The target is a transcriptional regulator SbtR-like C-terminal domain-containing protein from Actinomycetes.

Target sequence: MVESGIDAVAEAGPALGGSLPPGEALDRWIQRFAELLGTKRGLASALHSGDPAFAGLPDYFTSRLGPALEALLDAARADGAVRGDVDAEEVLHAITVLCRPVPGRGPEYNRRVVGVFVDGLRTRR

Starting minibinder sequence: SSEVERIVEELIRIFPENEKILRAFLEEYLRAEGEEKRILGNFMRKLREKVKRMEREGYDDEEAGDIVEILVKAFLWLRSQ

Here is the predicted structure of the unmutated complex.
């Protein structure tokens, strides 16, 4: 019944891609991933802790989320909505880094910076 | 019972929704030998420390349990590669 936060984000990829224009689907998906990390700050702290016990967490995120992100990114590139020179692994890495908790800042700060990154993915008009 | 077994049972009491994944961990631990067993044991001790910290920081059991599930799944996935 209750899905893990990561599984929910992974499953949101096909749902968003099937119901929204590709660029918008990608944007909404990235925001959901950023919300997961902002809401589950204990998970974000484990991700960035440097503790060898949790060192597999980045690769696990890639294994669970990479396929959804790649499909959305491929569709957005095919639609001409985003630049063609960035791959899913690079995007996923960037988002996890940008969601690192910053002392004195709340999760809204991280979402703002992620938004700037997503704007940078869009093709120029 | 071993220390790791006692920790697993403690975590199951706190997070009953995680019983399946925590028992899967225990099965892997009981089968393991040598360095692999030490790595698994160390992970479980570190996980217990993380749970205690989350409790002190005010996480409710549902929030902490979701994080525990992800951490155990990620760890077991890494060992299976």
């Amino acid at each position: 019944m209750v899905e893990s936060g990561i599984d929910a984000v992974a499953e949101a990829g096909p749902a968003l891609g099937g119901s929204l224009p590709p660029g918008e689907a990608l944007d909404r998906w990235i925001q959901r991933f950023a919300e997961l990390l902002g809401t589950k700050r204990g998970l974000a702290s484990a991700l960035h802790s440097g503790d060898p016990a949790f060192a597999g967490l980045p690769d696990y995120f890639t294994s669970r989320l990479g396929p959804a992100l790649e499909a959305l990114l491929d569709a957005a590139r095919a639609d001409g909505a985003v630049r063609g020179d960035v791959d899913a692994e690079e995007v996923l890495h960037a988002i996890t880094v940008l969601c690192r908790p910053v002392p004195g800042r709340g999760p809204e700060y991280n979402r703002r910076v992620v938004g700037v990154f997503v704007d940078g993915l869009r093709t120029r008009r | 019972s071993s220390e790791v077994e006692r920790i697993v049972e403690e975590l199951i009491r706190i997070f009953p929704e995680n019983e399946k994944i925590l028992r899967a961990f225990l099965e892997e631990y009981l089968r393991a030998e040598g360095e692999e067993k030490r790595i698994l044991g160390n992970f479980m001790r570190k996980l217990r420390e993380k749970v205690k910290r989350m409790e002190r920081e005010g996480y409710d059991d549902e929030e902490a349990g979701d994080i525990v599930e992800i951490l155990v799944k990620a760890f077991l996935w890494l060992r299976s590669q």

All structures and binding effects described here are predicted by computation, and none has been measured in the laboratory.

## Trial 1: F43L, D66I and A74G

In the predictions, F43L, D66I and A74G together seem to hurt binding severely relative to the parent, the best design so far and here the starting sequence. The parent's F43 rests on target A53 and F54, its D66 forms a salt bridge with target K40, and its A74 lies against target L57 and Y60. The variant has no reliable placement on the target. Isoleucine cannot form the salt bridge and glycine tends to destabilize helices, but the substitutions cannot be judged separately.

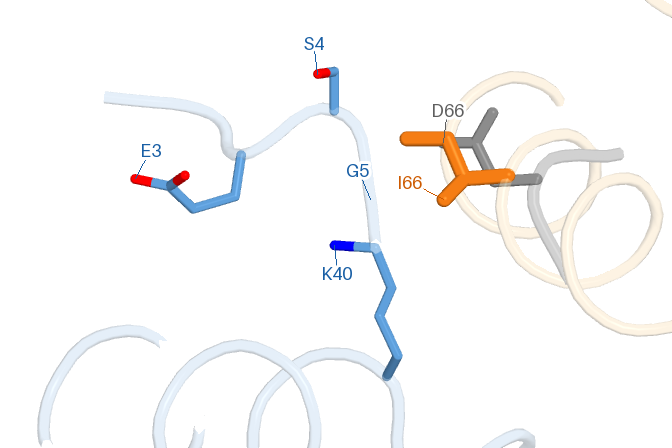
D66I is shown with the old side chain in gray, the new one in orange, and target E3, S4, G5 and K40 in blue. Here and below, any dashes link polar atoms that lie close in one sampled model; the text goes by what most predictions agree on, which may be fewer bonds.

## Trial 2: K50Y, E69H and A74V

With K50Y, E69H and A74V, the binder is predicted to hold the target far more loosely. In the parent, K50 hydrogen-bonds to target S45 and the backbone of target G42, whereas E69 only grazes target S4. No dependable complex emerges for the variant. A rigid tyrosine may fail to reproduce the lysine's bonds, and valine may crowd target L57 and Y60.

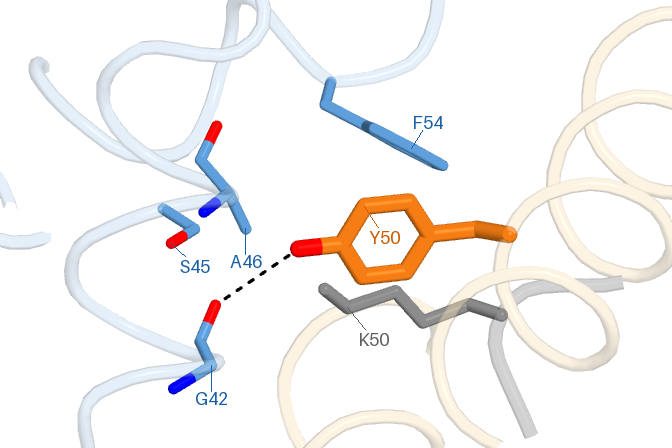
K50Y is shown with target G42, S45, A46 and F54.

## Trial 3: I70K, K73L and F75D

The computed effect of I70K, K73L and F75D is to reduce binding greatly. On the parent's fourth helix, I70 packs against target I6 and L43, K73 pairs with target D7, and F75 brushes target A53. The variant's position is uncertain, but its chemistry suggests an explanation: two hydrophobic side chains become charged, while a salt-bridging one loses its charge.

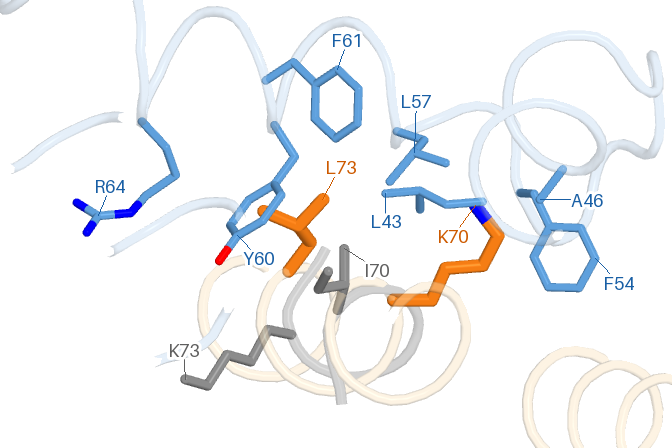
I70K and K73L are overlaid on the parent's pose, with target L43, L57, Y60 and F61.

## Trial 4: F43Y, Y59S and L71R

As modelled, F43Y, Y59S and L71R appear to harm binding badly. The parent's L71 sits against target F54 and L57, and its loop residue Y59 hydrogen-bonds to the backbone of target G42. The variant cannot be placed with confidence. Plausibly, arginine brings charge onto a nonpolar patch, serine is too short to reach the backbone, and the hydroxyl of binder Y43 adds unwelcome polarity.

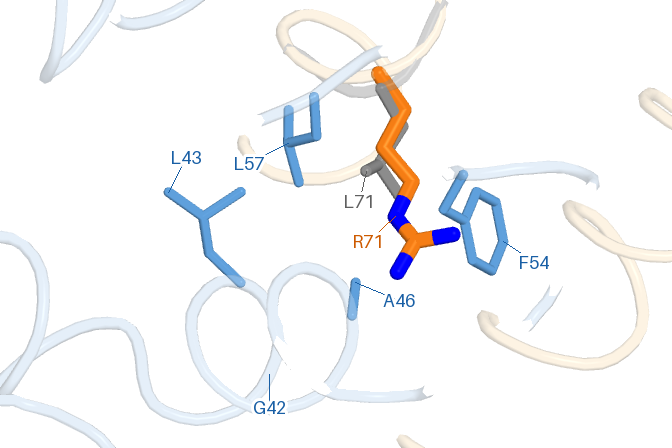
L71R is overlaid on the parent's pose, with target L43, A46, F54 and L57.

## Trial 5: K50H

With K50H alone, the binder is predicted to bind more tightly. On the third helix, histidine keeps the lysine's hydrogen bond to the backbone of target G42 and its contact with target F54. It gives up the bond to target S45 and the packing against G42, and now meets target A46. Binder M54 also gains contact with target G42, and binder L71 with target A46. The compact ring may let the surfaces settle closer while still satisfying the backbone. This variant becomes the parent.

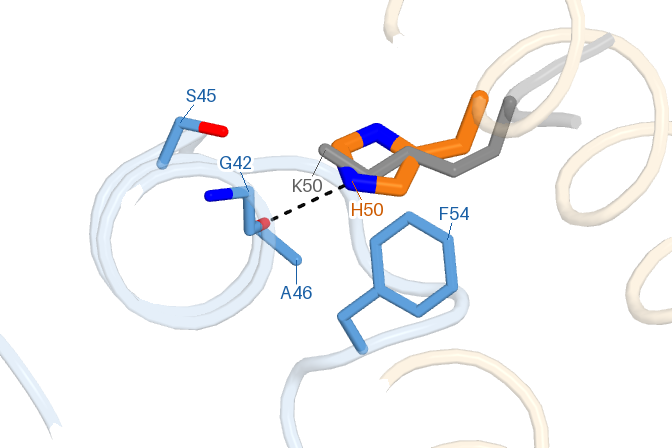
K50H is shown with target G42, S45, A46 and F54.

## Trial 6: F43V, K73E and L78F

Relative to the new parent, F43V, K73E and L78F sharply reduce predicted binding. The parent's K73 now only skims target D7 and Y60, as its L78 does target G56. With no credible arrangement for the variant, the cause remains open. Valine removes an aromatic contact, glutamate may repel target D7, and phenylalanine may be too bulky.

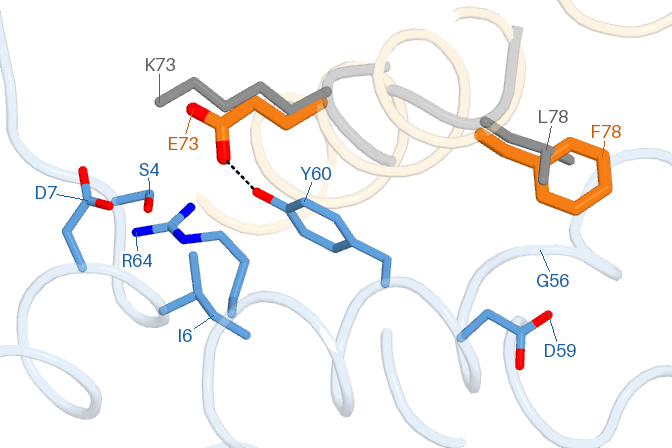
K73E and L78F are shown with target D7, G56, D59 and Y60.

## Trial 7: A74W

A74W on its own seems, by computation, to hurt binding greatly. The parent's A74 lies directly against target Y60, and the variant has no well-defined bound position. A site that suits a methyl group probably cannot accept an indole ring without forcing the helices apart.

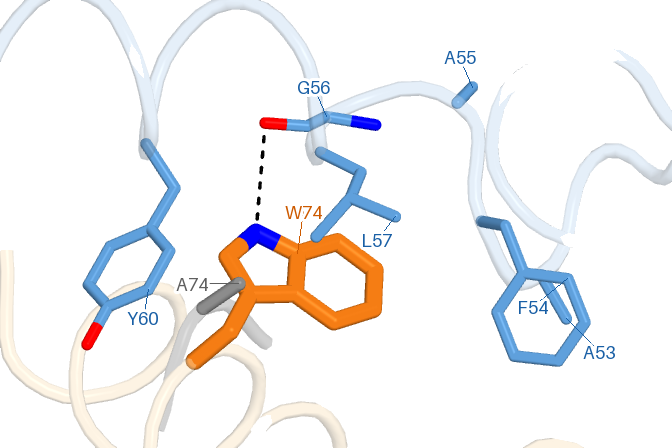
A74W is shown with target G56, L57 and Y60.

## Trial 8: N18D, H50L and I70V

The binder carrying N18D, H50L and I70V is expected to bind much more loosely. Its L50 still touches target F54 but loses target A46 and the hydrogen bond to the G42 backbone. Contacts from binder M54 to target G42 and from binder I67 to target K40 also disappear. Binder V70 retains target I6 and L43, and position 18 has no persistent contact in either form. H50L is therefore the likeliest cause, although it is not isolated.

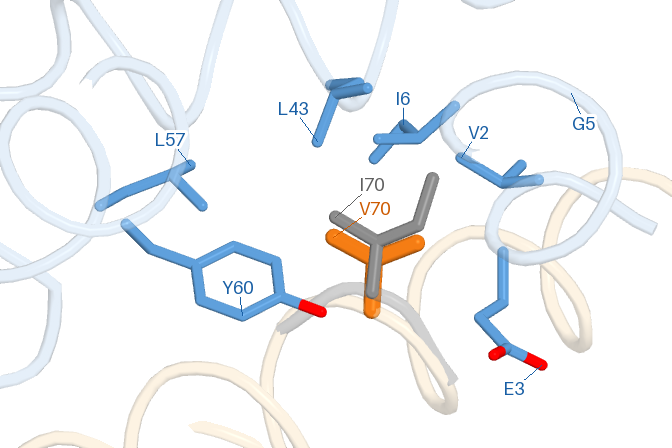
I70V is shown with target I6, L43, L57 and Y60.

## Trial 9: K73R

K73R does essentially nothing to predicted binding. The lysine has only glancing contact with target D7 and Y60, and the arginine only with Y60. Exchanging one positive side chain for another apparently matters little at so peripheral a site, and the parent keeps K73.

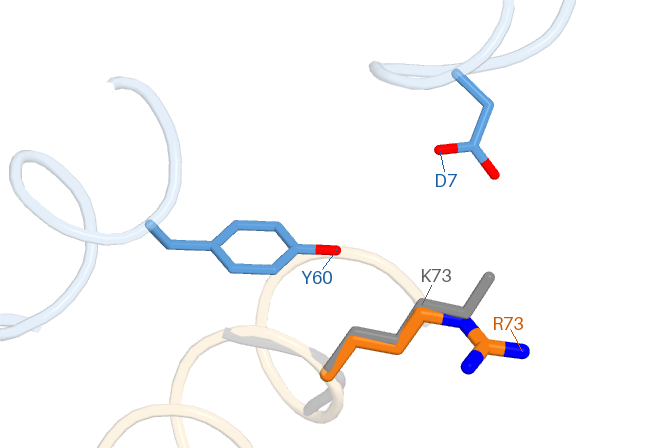
K73R is shown with target D7 and Y60.

## Trial 10: Y59F, E63P and I70Q

In the model, Y59F, E63P and I70Q appear to weaken binding substantially. Binder F59 lies against target R41 and G42 but lacks the hydroxyl that bonded to the G42 backbone. Binder Q70 merely brushes target I6, L43 and their neighbours, where isoleucine made firm hydrophobic contact. Binder P63 grazes target K40 and may perturb the fourth helix. A new hydrogen bond from binder R53 to target S45 evidently does not compensate.

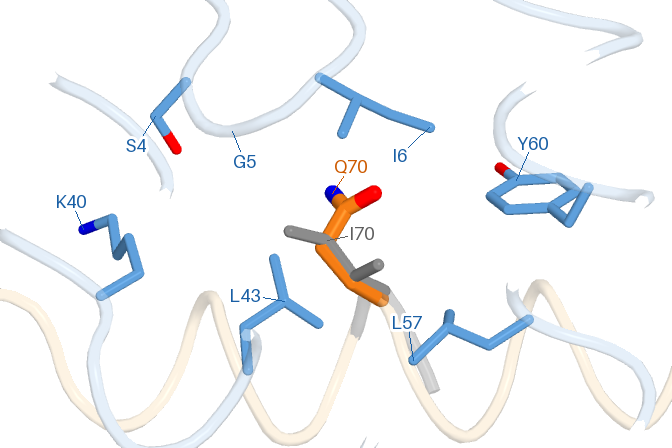
I70Q is shown with target S4, I6, L43, L57 and Y60.

## Trial 11: A74V

With A74V alone, the binder is predicted to hold the target far more weakly. Alanine fits against target Y60, whereas valine yields no trustworthy complex. Even a small branched side chain seems to suit this helical site poorly, and it may have been enough to cause the loss in trial 2.

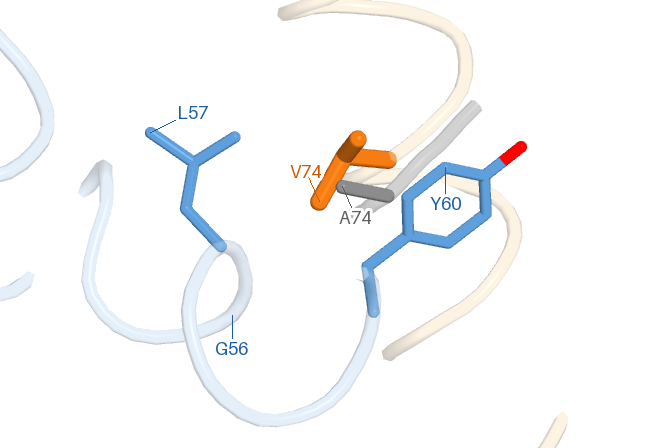
A74V is shown with target G56, L57 and Y60.

## Trial 12: F43V, L47M and Y59N

The predicted effect of F43V, L47M and Y59N is to reduce binding. Binder V43 keeps target A53 but loses target F54, while binder M47 packs against F54, which leucine scarcely reached. Binder N59 loses the bond to target G42 and makes no lasting contact. Methionine may partly replace the missing ring, which could explain why the loss is milder than in trial 6, although the other substitutions also differ.

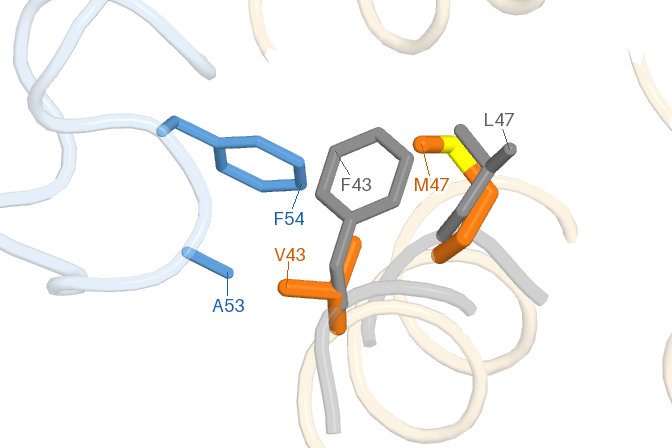
F43V and L47M are shown with target A53 and F54.

## Trial 13: E55R, A74M and W77Y

E55R, A74M and W77Y seem to damage modelled binding severely. Binder M74 reaches target G56 and L57 as well as Y60, and binder Y77 keeps target Y60 and S63 while exchanging D59 for R64. Binder I70 gains target K40, binder L78 gains target G56 and Y60, and position 55 stays out of steady contact. These added contacts do not explain the loss, though strain from enlarging position 74 would agree with earlier trials.

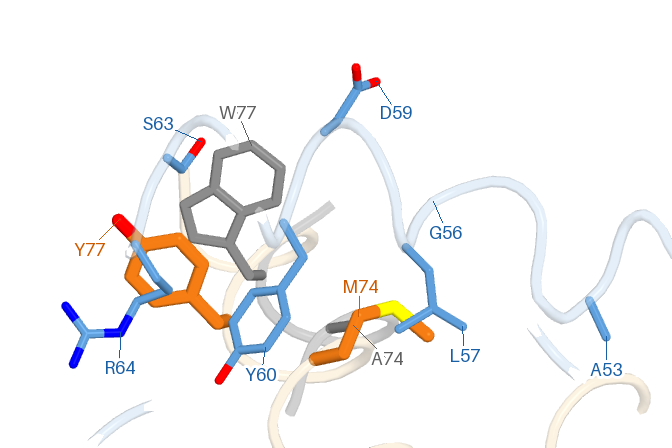
W77Y and A74M are shown with target G56, L57, D59, Y60, S63 and R64.

## Trial 14: F43H

With F43H, the binder is computed to bind much less tightly. Phenylalanine covers target A53 and F54, and the histidine variant finds no convincing position. Since both side chains are aromatic, this patch appears to need the size or hydrophobicity of phenylalanine.

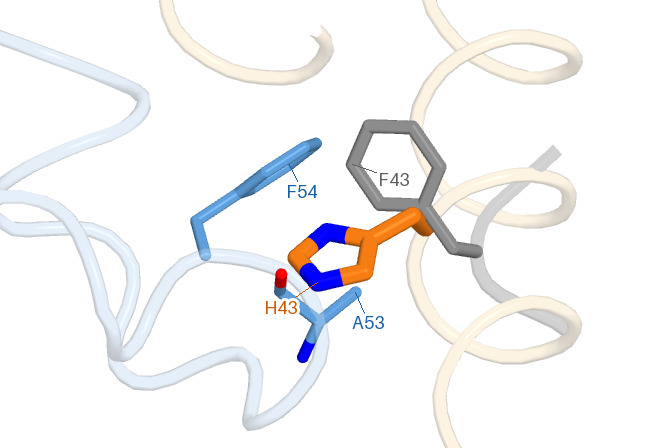
F43H is overlaid on the parent's pose, with target A53 and F54.

## Trial 15: R13E, E63D and I67T

Relative to the parent, R13E, E63D and I67T improve predicted binding. Where binder E63 had no stable contact, D63 lies against target K40 and hydrogen-bonds to the backbone of target R41 and G42. Binder T67 keeps the isoleucine's contacts with target G42 and L43, drops K40, and adds a bond to the L43 backbone. Binder H50 gains contact with target S45, binder Y59 loses its bond to target G42, and position 13 remains off the interface. Short polar side chains seem to suit this exposed backbone, although no single substitution can be credited. All three pass into the new parent.

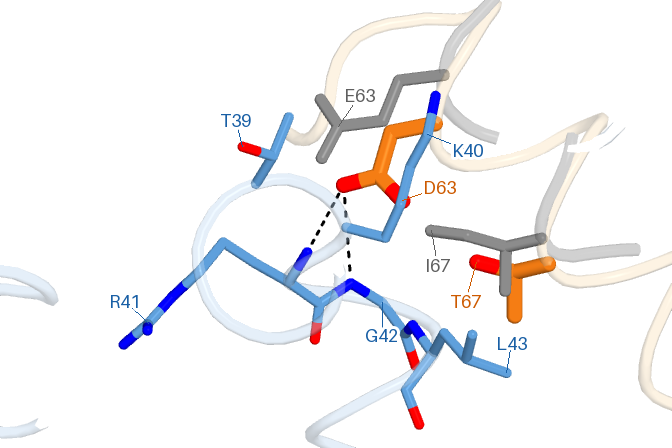
I67T and E63D are shown with target K40, R41, G42 and L43.

## Trial 16: E62K

E62K seems not to matter for predicted binding. The glutamate hardly touches target V2 and K40, and the lysine places a like charge near K40. Flexible, solvent-exposed side chains can probably tolerate this proximity. The parent retains E62.

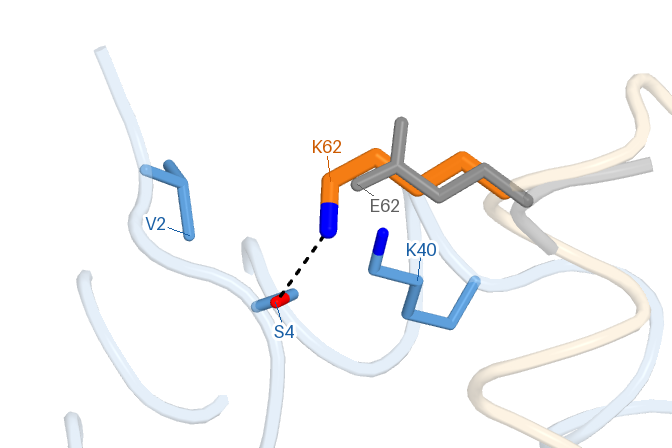
E62K is shown with target V2, S4 and K40.

## Trial 17: W77A

With W77A, the binder is predicted to bind more loosely. Tryptophan spans target D59, Y60 and S63, whereas alanine reaches only Y60. Binder L78 gains contact with target G56, but binder F43 loses target A53. The broad indole ring thus appears both to cover the target helix and to help seat the binder.

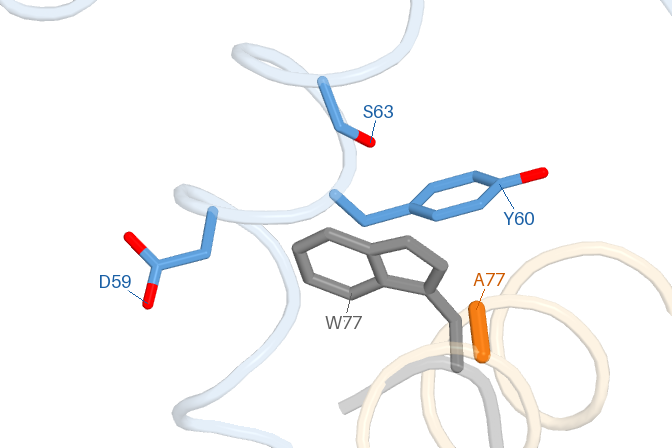
W77A is shown with target D59, Y60 and S63.

## Trial 18: G41A, Y59E and L78K

The computed effect of G41A, Y59E and L78K is to improve binding. Binder Y59 only packed against target R41 and G42, whereas E59 hydrogen-bonds to the backbone of both. Binder K78 rests on target G56, which leucine only skimmed, and forms a salt bridge with target D59. Binder position 41 has no regular contact before or after.

Nearby, binder D63 trades its bond to target R41 for a salt bridge with target K40, and binder D66 gains target S4. Binder H50 shifts its packing from target S45 to G42, which binder T67 releases. Better polar pairing plausibly explains the gain, though the contributions are not separated. All three substitutions are kept.

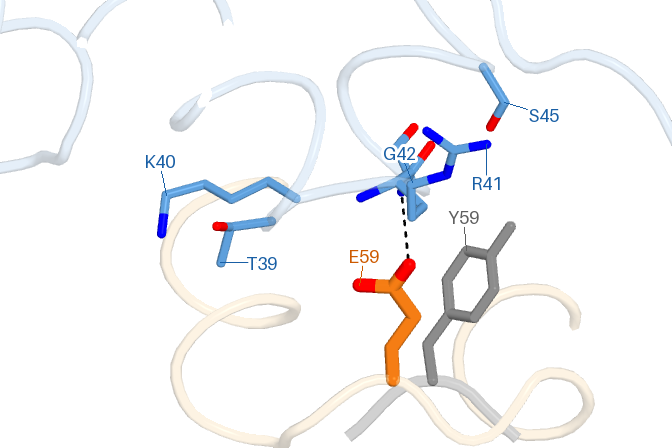
Y59E is shown with target K40, R41, G42 and S45.

## What the target asks of a binder

The best design carries R13E, G41A, K50H, Y59E, E63D, I67T and L78K. It is predicted to bind far better than the starting design, with a confidently modelled interface.

Final sequence: SSEVERIVEELIEIFPENEKILRAFLEEYLRAEGEEKRILANFMRKLREHVKRMEREGEDDEDAGDTVEILVKAFLWKRSQ

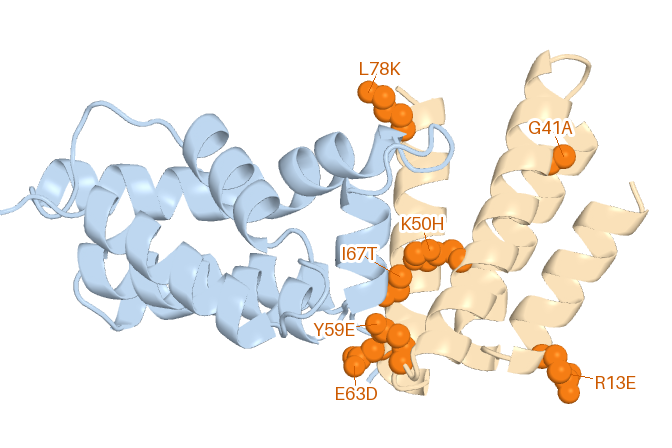
The final complex is shown with the target in pale blue, the binder in pale orange, and side chains that differ from the start as orange spheres.

The predictions favor a hydrophobic centre, with binder F43 on target A53 and F54, binder I70 on target I6 and L43, and binder L71 on target A46, F54 and L57. Against target Y60, they favor a small alanine at binder position 74 and a broad tryptophan at 77.

Around this centre they favor polar side chains. Binder H50 and E59 hydrogen-bond to the target backbone around G42, and the compact T67 sits against target L43. Complementary charges line the rim, where binder D63 and D66 pair with target K40, binder K46 with target D51, and binder K78 with target D59.

The clearest changes to avoid are enlarging binder A74, replacing F43 with a polar ring and truncating W77. Combined substitutions also argue, less directly, against polar or charged residues at binder positions 70 and 71, and against losing the hydrogen bond from position 50 to the target backbone.